Interviewer: The target is a putative nucleotidyltransferase from Sphingomonas: MDRRDKDNAAKVASGKSWRDELAQLALNLRRAVPGGARVLLHGSAVHGVDPGDVDLAIIVQDGTDRFEAVRTMAGLLADRSVATGVLHTCFPIEASSCSSAVSQYVRNVLLDGREL

The starting nanobody, numbered sequentially, is: EVQLQASGGGLVQPGGSLRLSCAASGITFWLYIMSWYRQAPGKQREVVATITSGGTAEYQDSVEGRFTISRDMAKNTVYLQMNSLKPEDTAVYFCNAVSVLFRRLNYWGQGTQVTVSS

Co-folded model of the target and the binder:
Amino acid sequence: MDRRDKDNAAKVASGKSWRDELAQLALNLRRAVPGGARVLLHGSAVHGVDPGDVDLAIIVQDGTDRFEAVRTMAGLLADRSVATGVLHTCFPIEASSCSSAVSQYVRNVLLDGREL
Amino acid sequence: EVQLQASGGGLVQPGGSLRLSCAASGITFWLYIMSWYRQAPGKQREVVATITSGGTAEYQDSVEGRFTISRDMAKNTVYLQMNSLKPEDTAVYFCNAVSVLFRRLNYWGQGTQVTVSS
């Protein structure tokens, strides 16, 4: 039984290329936000086996003028989503929210998320 | 209240054309990816065409070259121009809006019937 034929098709299509493209998306999202940012993958895709939606969070500096950054980020996420057929979403979080217990969503992202 | 109102369906002969419209209200239009889906009797709903706010479009293989999705940001409206229609394009067509930033929100419009028959 030729294991290579089966493994190559599955791995190339779903795993390796997807992770490289996700890392590039994260880099582009960080570059769109002035003052630096951190991008985290969260939700079921964290384990690298979920073919469903890609859920991201981006931690931005408090008080960042985000209007143009938001437009750029929306464009990047939408283009990636259309190109892959898999929805890519991102939720902006202010850095001060990471040091407080204000939101269960933020706590879950920080506990379960993987920085990209 | 969010509303996606699809219209423009009808009965047309093979080789004919139709233009579907979907007027969106209650959303910040540029935050959403807009799509047309279709569902034929007894089949699962499938994506036909998708467009970003920047104008990037993708199509199902079976309609590429025949269908064109577009959006008018001033009118908050997305269109599907359907040319060279075939009987297999017969379906109810649905407009969909999904957000990519902030909260994930996903909205569906009412369907509009397209029938391609001699």
């Amino acid at each position: 039984m030729d294991r290579r034929d089966k493994d190559n098709a599955a791995k190339v299509a779903s795993g390796k290329s997807w992770r490289d493209e996700l890392a590039q998306l994260a880099l582009n999202l960080r570059r769109a936000v002035p003052g630096g940012a951190r991008v985290l993958l969260h939700g079921s895709a964290v384990h690298g086996v979920d073919p469903g939606d890609v859920d991201l969070a981006i931690i931005v500096q408090d008080g960042t003028d985000r209007f143009e950054a938001v437009r750029t980020m929306a464009g990047l996420l939408a283009d990636r989503s259309v190109a892959t057929g898999v929805l890519h979403t991102c939720f902006p979080i202010e850095a001060s929210s990471c040091s407080s217990a204000v939101s269960q969503y933020v706590r879950n992202v920080l506990l379960d998320g993987r920085e990209l | 209240e969010v509303q996606l109102q699809a219209s423009g369906g009808g009965l047309v002969q093979p080789g004919g054309s139709l233009r579907l419209s979907c007027a969106a209200s209650g959303i910040t239009f540029w935050l959403y990816i807009m799509s047309w889906y279709r569902q034929a009797p007894g089949k699962q709903r499938e994506v036909v065409a998708t467009i970003t706010s920047g104008g990037t479009a993708e199509y199902q293989d079976s309609v590429e070259g025949r269908f064109t999705i577009s959006r008018d940001m001033a009118k908050n409206t997305v269109y599907l121009q359907m040319n060279s229609l075939k009987p297999e394009d017969t379906a109810v067509y649905f407009c969909n809006a999904v957000s990519v930033l902030f909260r994930r929100l996903n909205y569906w419009g009412q369907g509009t019937q397209v029938t391609v028959s001699s």

Designer: All structures and binding effects here are computed, and none is measured.

Interviewer: The binder's Leu31, in CDR1, only grazes target Val70 and Ala74. Does L31R weaken or strengthen binding?

Designer: It greatly weakens predicted binding, leaving no reliable pose. Charge may be unwelcome beside that nonpolar patch, but such faint contacts explain little.

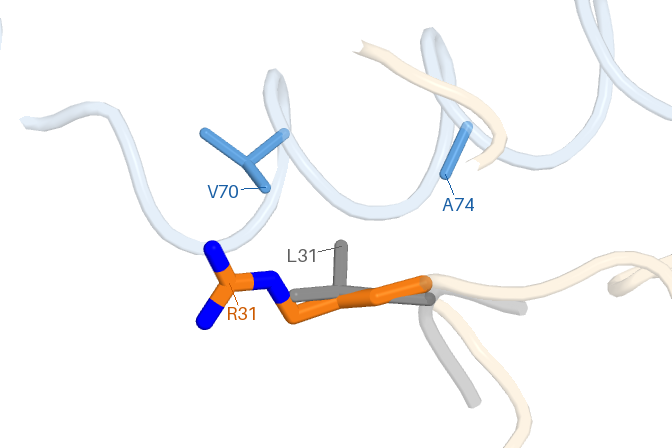
L31R near target Val70 and Ala74, with the old side chain gray, the new orange and the target blue. Dashes in these pictures mark polar contacts in a single prediction; the text follows the consensus of the predictions, so the two can differ.

Interviewer: In CDR2, Gly54 makes no steady contact and Thr56 hydrogen-bonds to target Asp79. Would G54T with T56L bind better or worse?

Designer: Better, by prediction, so this candidate becomes the baseline. Thr54 hydrogen-bonds to target Asp79 and rests against it and Gly75, while Leu56 covers target Asp79 and Val82. The binder's Glu58 also gains a salt bridge, and Tyr59 a backbone hydrogen bond, to target Arg3. Covering more helix while keeping a partner for Asp79 probably helps, though neither mutation can be credited alone.

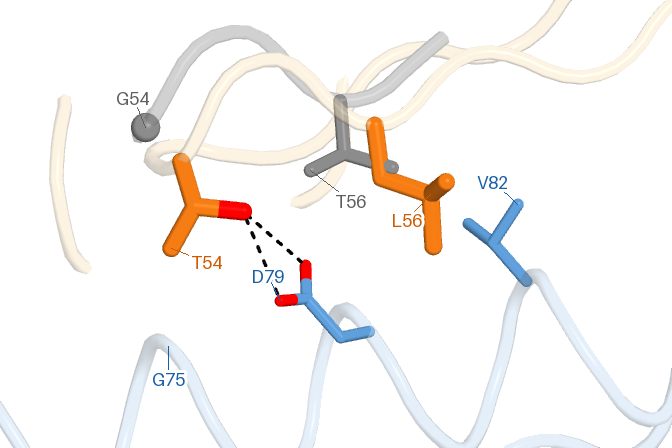
G54T and T56L with target Gly75, Asp79 and Val82.

Interviewer: Tyr59 has that Arg3 bond. Val100, in CDR3, touches target Ala74, Leu77 and Ala78 and bonds backbone to backbone with Cys90. How would Y59W with V100W change engagement?

Designer: Predicted engagement falls sharply, with no dependable pose. Tryptophan may be too large for valine's niche, though either mutation could be responsible.

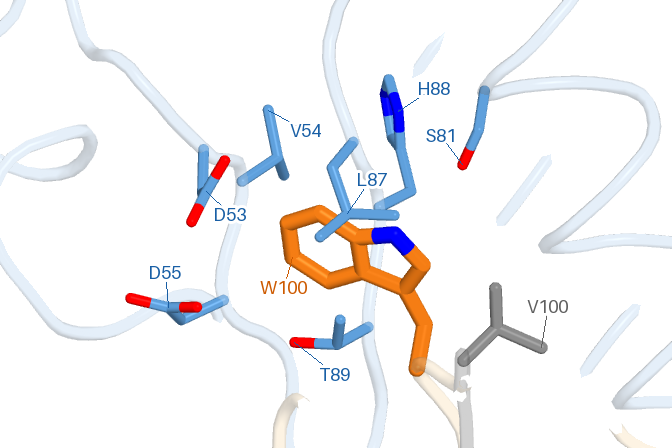
V100W overlaid on the baseline pose, near target Leu87, His88 and Thr89.

Interviewer: CDR2's Thr52 touches target Ala78 and Val82 and hydrogen-bonds to Asp79. CDR3's Arg104 forms salt bridges with target Asp53 and Asp55. Say we introduce T52L and R104N: gain, loss or no real change?

Designer: A large predicted loss, without a trustworthy pose. Removing a hydroxyl and a positive charge plausibly deprives those aspartates of partners.

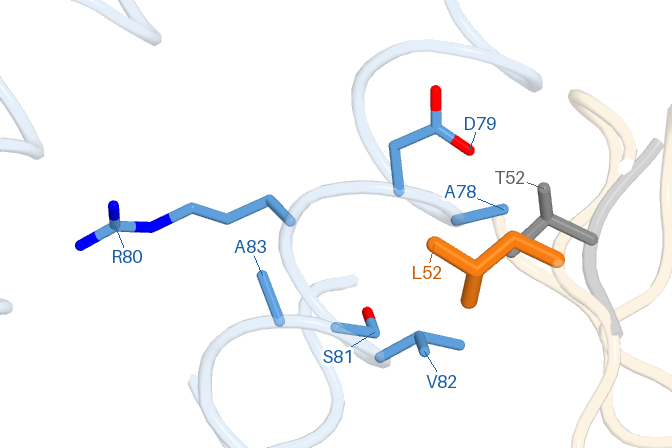
T52L overlaid on the baseline pose, near target Ala78, Asp79 and Val82.

Interviewer: In CDR3, Ser99 brushes target Thr89, while Phe102 lies against target Val70 and Pro92 and shares a backbone bond with Cys90. True or false: S99Y with F102M changes binding very little.

Designer: False; predicted binding deteriorates badly and the pose is uncertain. Tyrosine might crowd the loop, or methionine might poorly replace a flat ring.

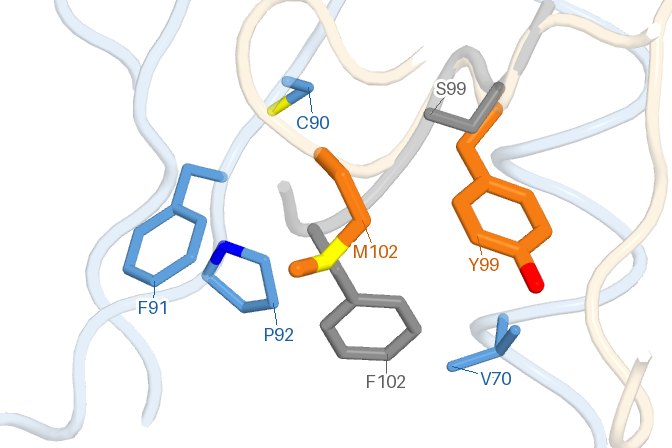
S99Y and F102M with target Val70, Cys90 and Pro92.

Interviewer: Ser99 skims the target's strand, and Val100 sits between strand and helix. Does S99G with V100L weaken or strengthen binding?

Designer: It greatly weakens modelled binding. Gly99 makes no steady contact. Leu100 keeps the backbone bond and touches target Leu77, Ala78, Leu87, His88 and Thr89, but leaves Ala74, and the Arg3 contacts vanish. Leucine may shift the loop, or glycine loosen it.

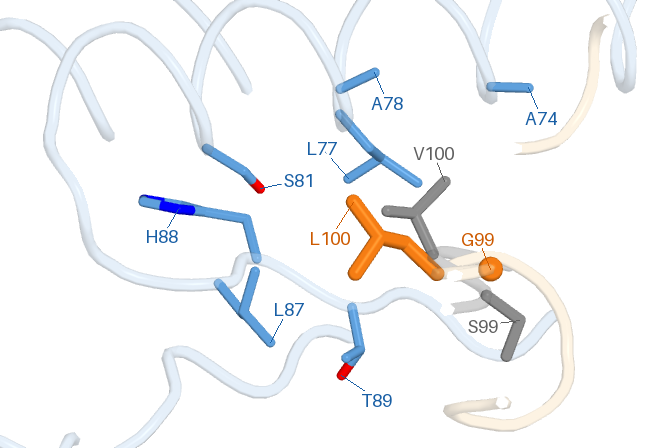
S99G and V100L with target Ala74, Leu77, Ala78 and Leu87.

Interviewer: Val100 has nonpolar neighbors, and Arg104 pairs with the target's aspartates. Would V100R with R104P bind better or worse?

Designer: Far worse, by prediction, with no convincing pose. Arginine brings charge to a nonpolar site, while proline removes the salt bridges and constrains the backbone. Either could hurt.

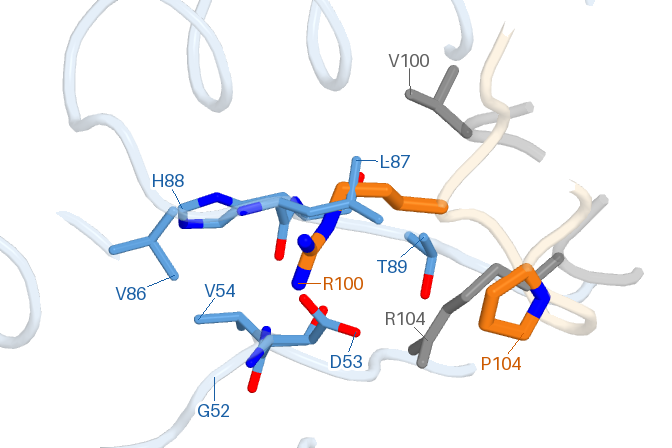
V100R and R104P overlaid on the baseline pose, near target Asp53, Leu87 and Thr89.

Interviewer: CDR1's Ile33 rests on target Ala78 and Val82, and Arg104 still has its salt bridges. How would I33L with R104W change engagement?

Designer: Computed engagement weakens drastically, and no clear pose emerges. Lost charge is a plausible cause, although leucine's different branching may matter too.

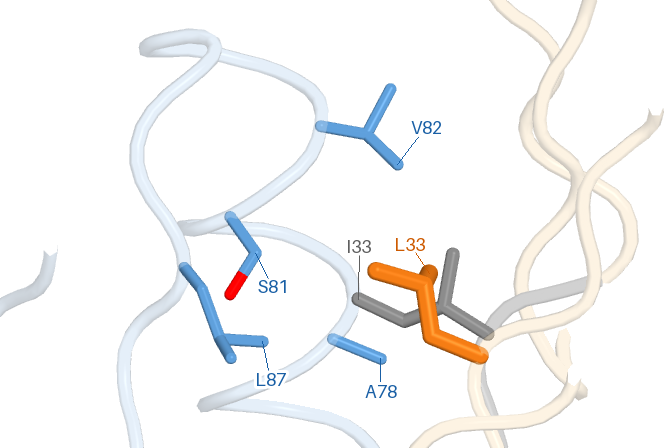
I33L with target Ala78, Val82 and Leu87.

Interviewer: Leu56 covers target Asp79 and Val82, while CDR3's Leu105 has no steady contact. With L56R and L105E, gain, loss or no real change?

Designer: No real predicted change, so the baseline stays. Arg56 touches the same residues, Glu105 stays uninvolved, and the Arg3 contacts disappear. Arginine's long carbon stem may substitute for leucine.

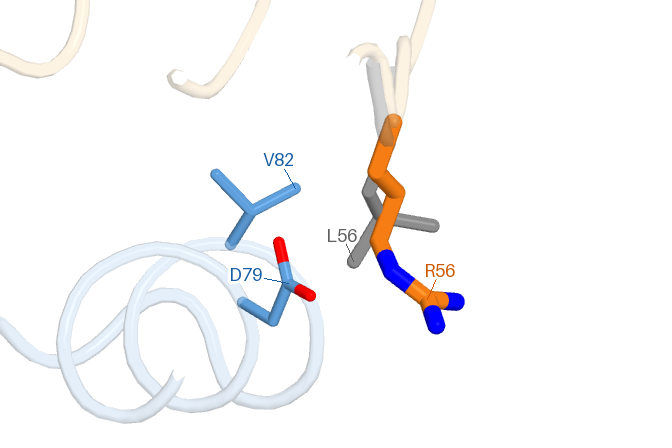
L56R with target Asp79 and Val82.

Interviewer: Back to Val100, against target Ala74, Leu77 and Ala78. True or false: V100R alone changes binding very little.

Designer: False; predicted binding deteriorates severely, leaving no reliable pose. This mutation is damaging by itself, probably because a long, charged side chain fits badly in a tight, nonpolar space.

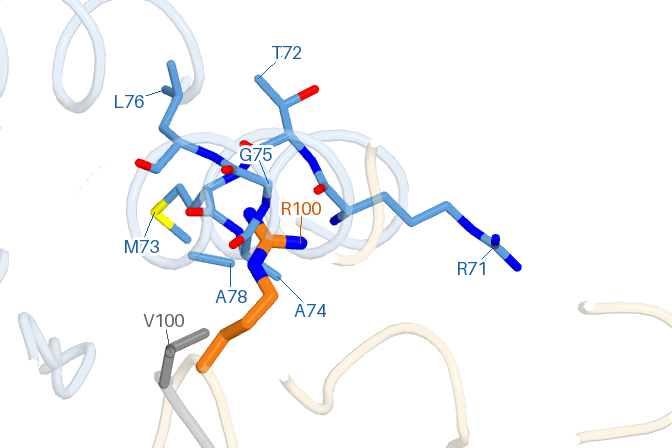
V100R overlaid on the baseline pose, near target Met73, Ala74 and Ala78.

Interviewer: CDR3's Val98 touches target Leu87, and Val100 touches the helix. Does V98K with V100Y weaken or strengthen binding?

Designer: It weakens predicted binding heavily, and the pose is unresolved. Charge beside the target's leucine and bulk against its helix are both suspects.

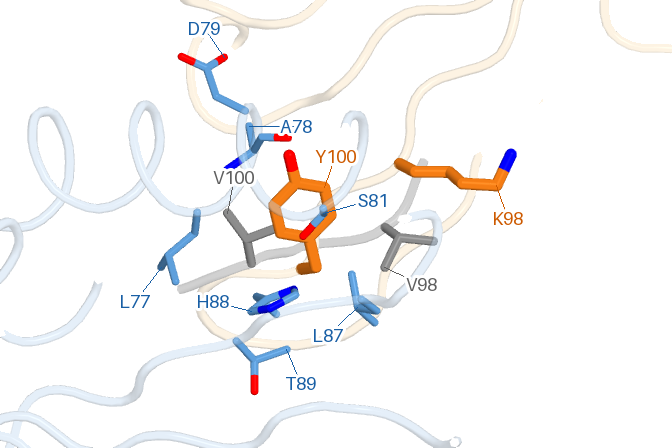
V98K and V100Y with target Leu77, Ala78 and Leu87.

Interviewer: CDR2's Glu58 pairs with target Arg3 and touches Val82, while Val100 occupies its nonpolar niche. Would E58D with V100E bind better or worse?

Designer: Much worse in the prediction, with no dependable pose. Burying glutamate is probably costly, though the shorter Asp58 could contribute.

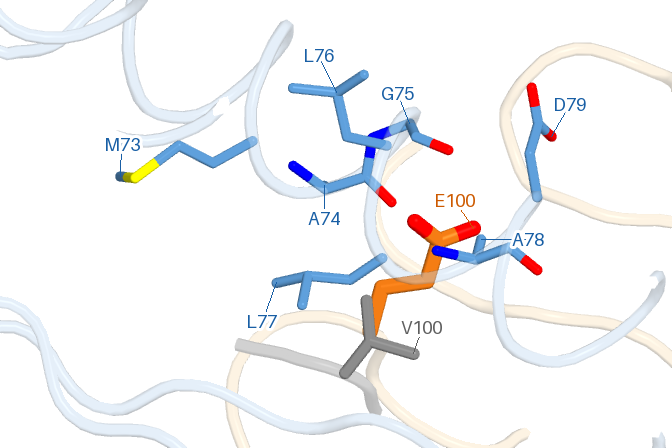
V100E overlaid on the baseline pose, near target Ala74, Leu77 and Ala78.

Interviewer: Arg104 bridges target Asp53 and Asp55. How would R104K change engagement?

Designer: It strengthens predicted engagement and becomes the baseline. Lys104 keeps both salt bridges and lies against target Leu87 and Thr89, although the Arg3 contacts go. The slimmer side chain may fit better while preserving the charge.

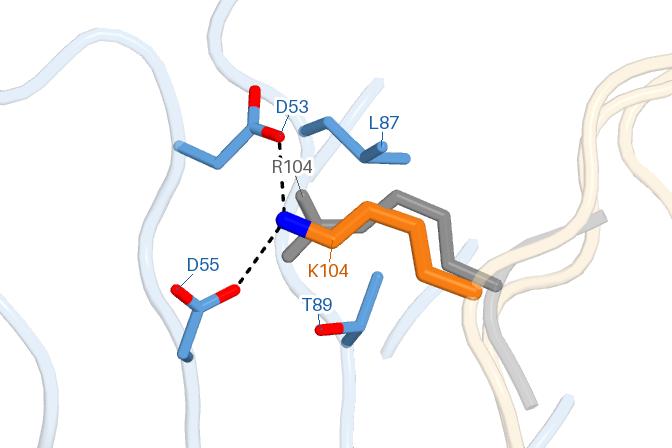
R104K with target Asp53, Asp55, Leu87 and Thr89.

Interviewer: Phe102 touches target Val70 and Pro92 and bonds to the Cys90 backbone. With F102Y, gain, loss or no real change?

Designer: No real computed change, so phenylalanine stays. Tyr102 loses target Val70 but keeps Pro92 and the backbone bond, which apparently suffice.

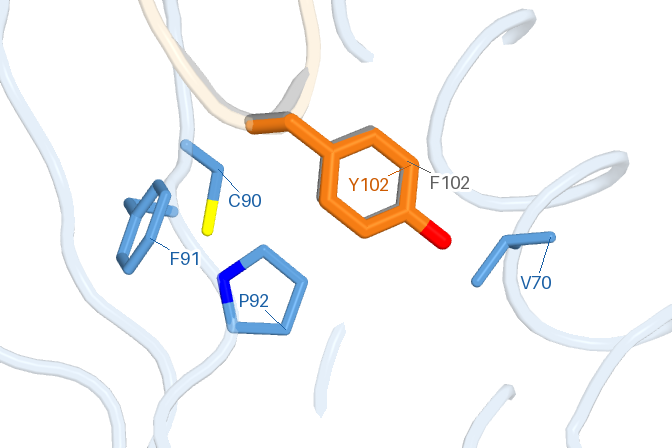
F102Y with target Val70, Cys90 and Pro92.

Interviewer: Thr52 sits against target Ala78 and Val82, hydrogen-bonded to Asp79. True or false: T52L alone changes binding very little.

Designer: False; predicted binding deteriorates sharply, with no credible pose. Leucine loses the hydroxyl and adds bulk close to the helix, which may also explain the earlier result with R104N.

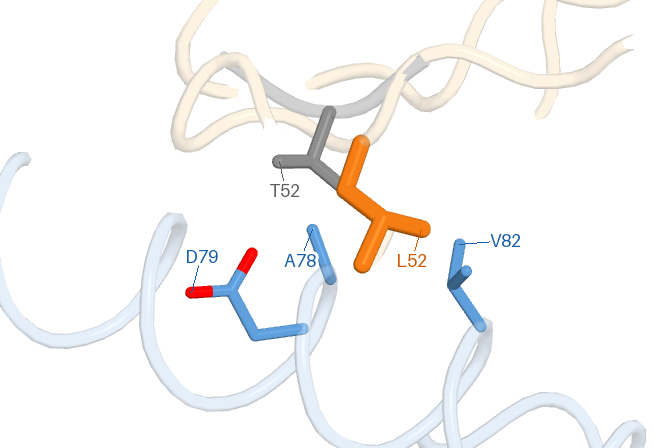
T52L overlaid on the baseline pose, near target Ala78, Asp79 and Val82.

Interviewer: CDR1's Trp30 lies on target Val70, Arg71 and Ala74, and Glu58 now touches only target Val82. Does W30F with E58K weaken or strengthen binding?

Designer: It strengthens predicted binding, giving a new baseline. Phe30 and Lys58 touch the same residues as their predecessors, so the contacts explain neither the gain nor which mutation supplies it.

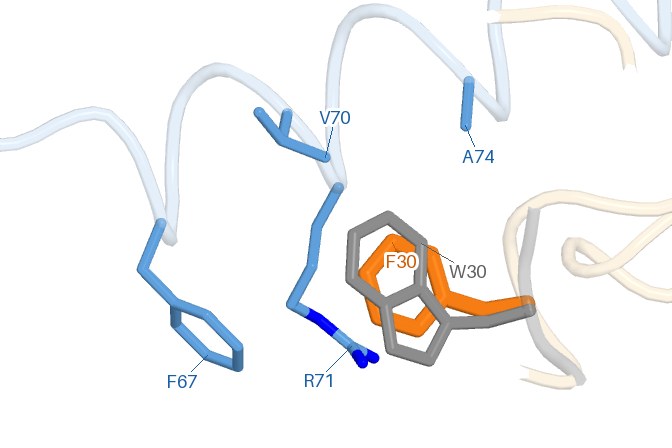
W30F with target Val70, Arg71 and Ala74.

Interviewer: Which design is best overall?

Designer: That one, carrying W30F, G54T, T56L, E58K and R104K. Its modelled interface is confident, and it is predicted to bind far better than the start: EVQLQASGGGLVQPGGSLRLSCAASGITFFLYIMSWYRQAPGKQREVVATITSTGLAKYQDSVEGRFTISRDMAKNTVYLQMNSLKPEDTAVYFCNAVSVLFRKLNYWGQGTQVTVSS

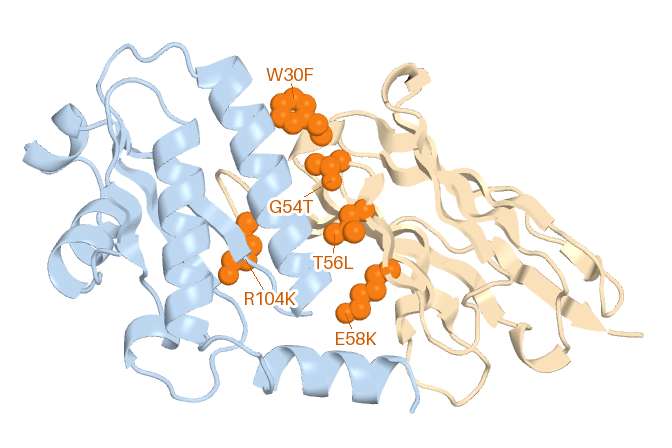
The final complex, with the target pale blue, the binder pale orange and mutated side chains as orange spheres.

Interviewer: What does this target want from a binder?

Designer: Along the target's helix, the predictions favor an aromatic ring at binder position 30, isoleucine at 33 and small hydroxyl-bearing residues at 52 and 54 beside target Asp79. Positions 56 and 58 accept long side chains over target Val82, while contact with target Arg3 looks dispensable.

In CDR3, they favor nonpolar residues at 98 and 101, with Leu101 touching target Val70, Met73, Cys90 and Pro92. Compact valine at 100 and an aromatic ring at 102 both bond to the target's Cys90 backbone. Position 104 suits a positive charge, preferably lysine, facing target Asp53 and Asp55.

They argue against arginine at 31 or 100 and leucine at 52. Other bulky or charged replacements at 100, and neutral ones at 104, also look risky, though that evidence comes only from paired mutations.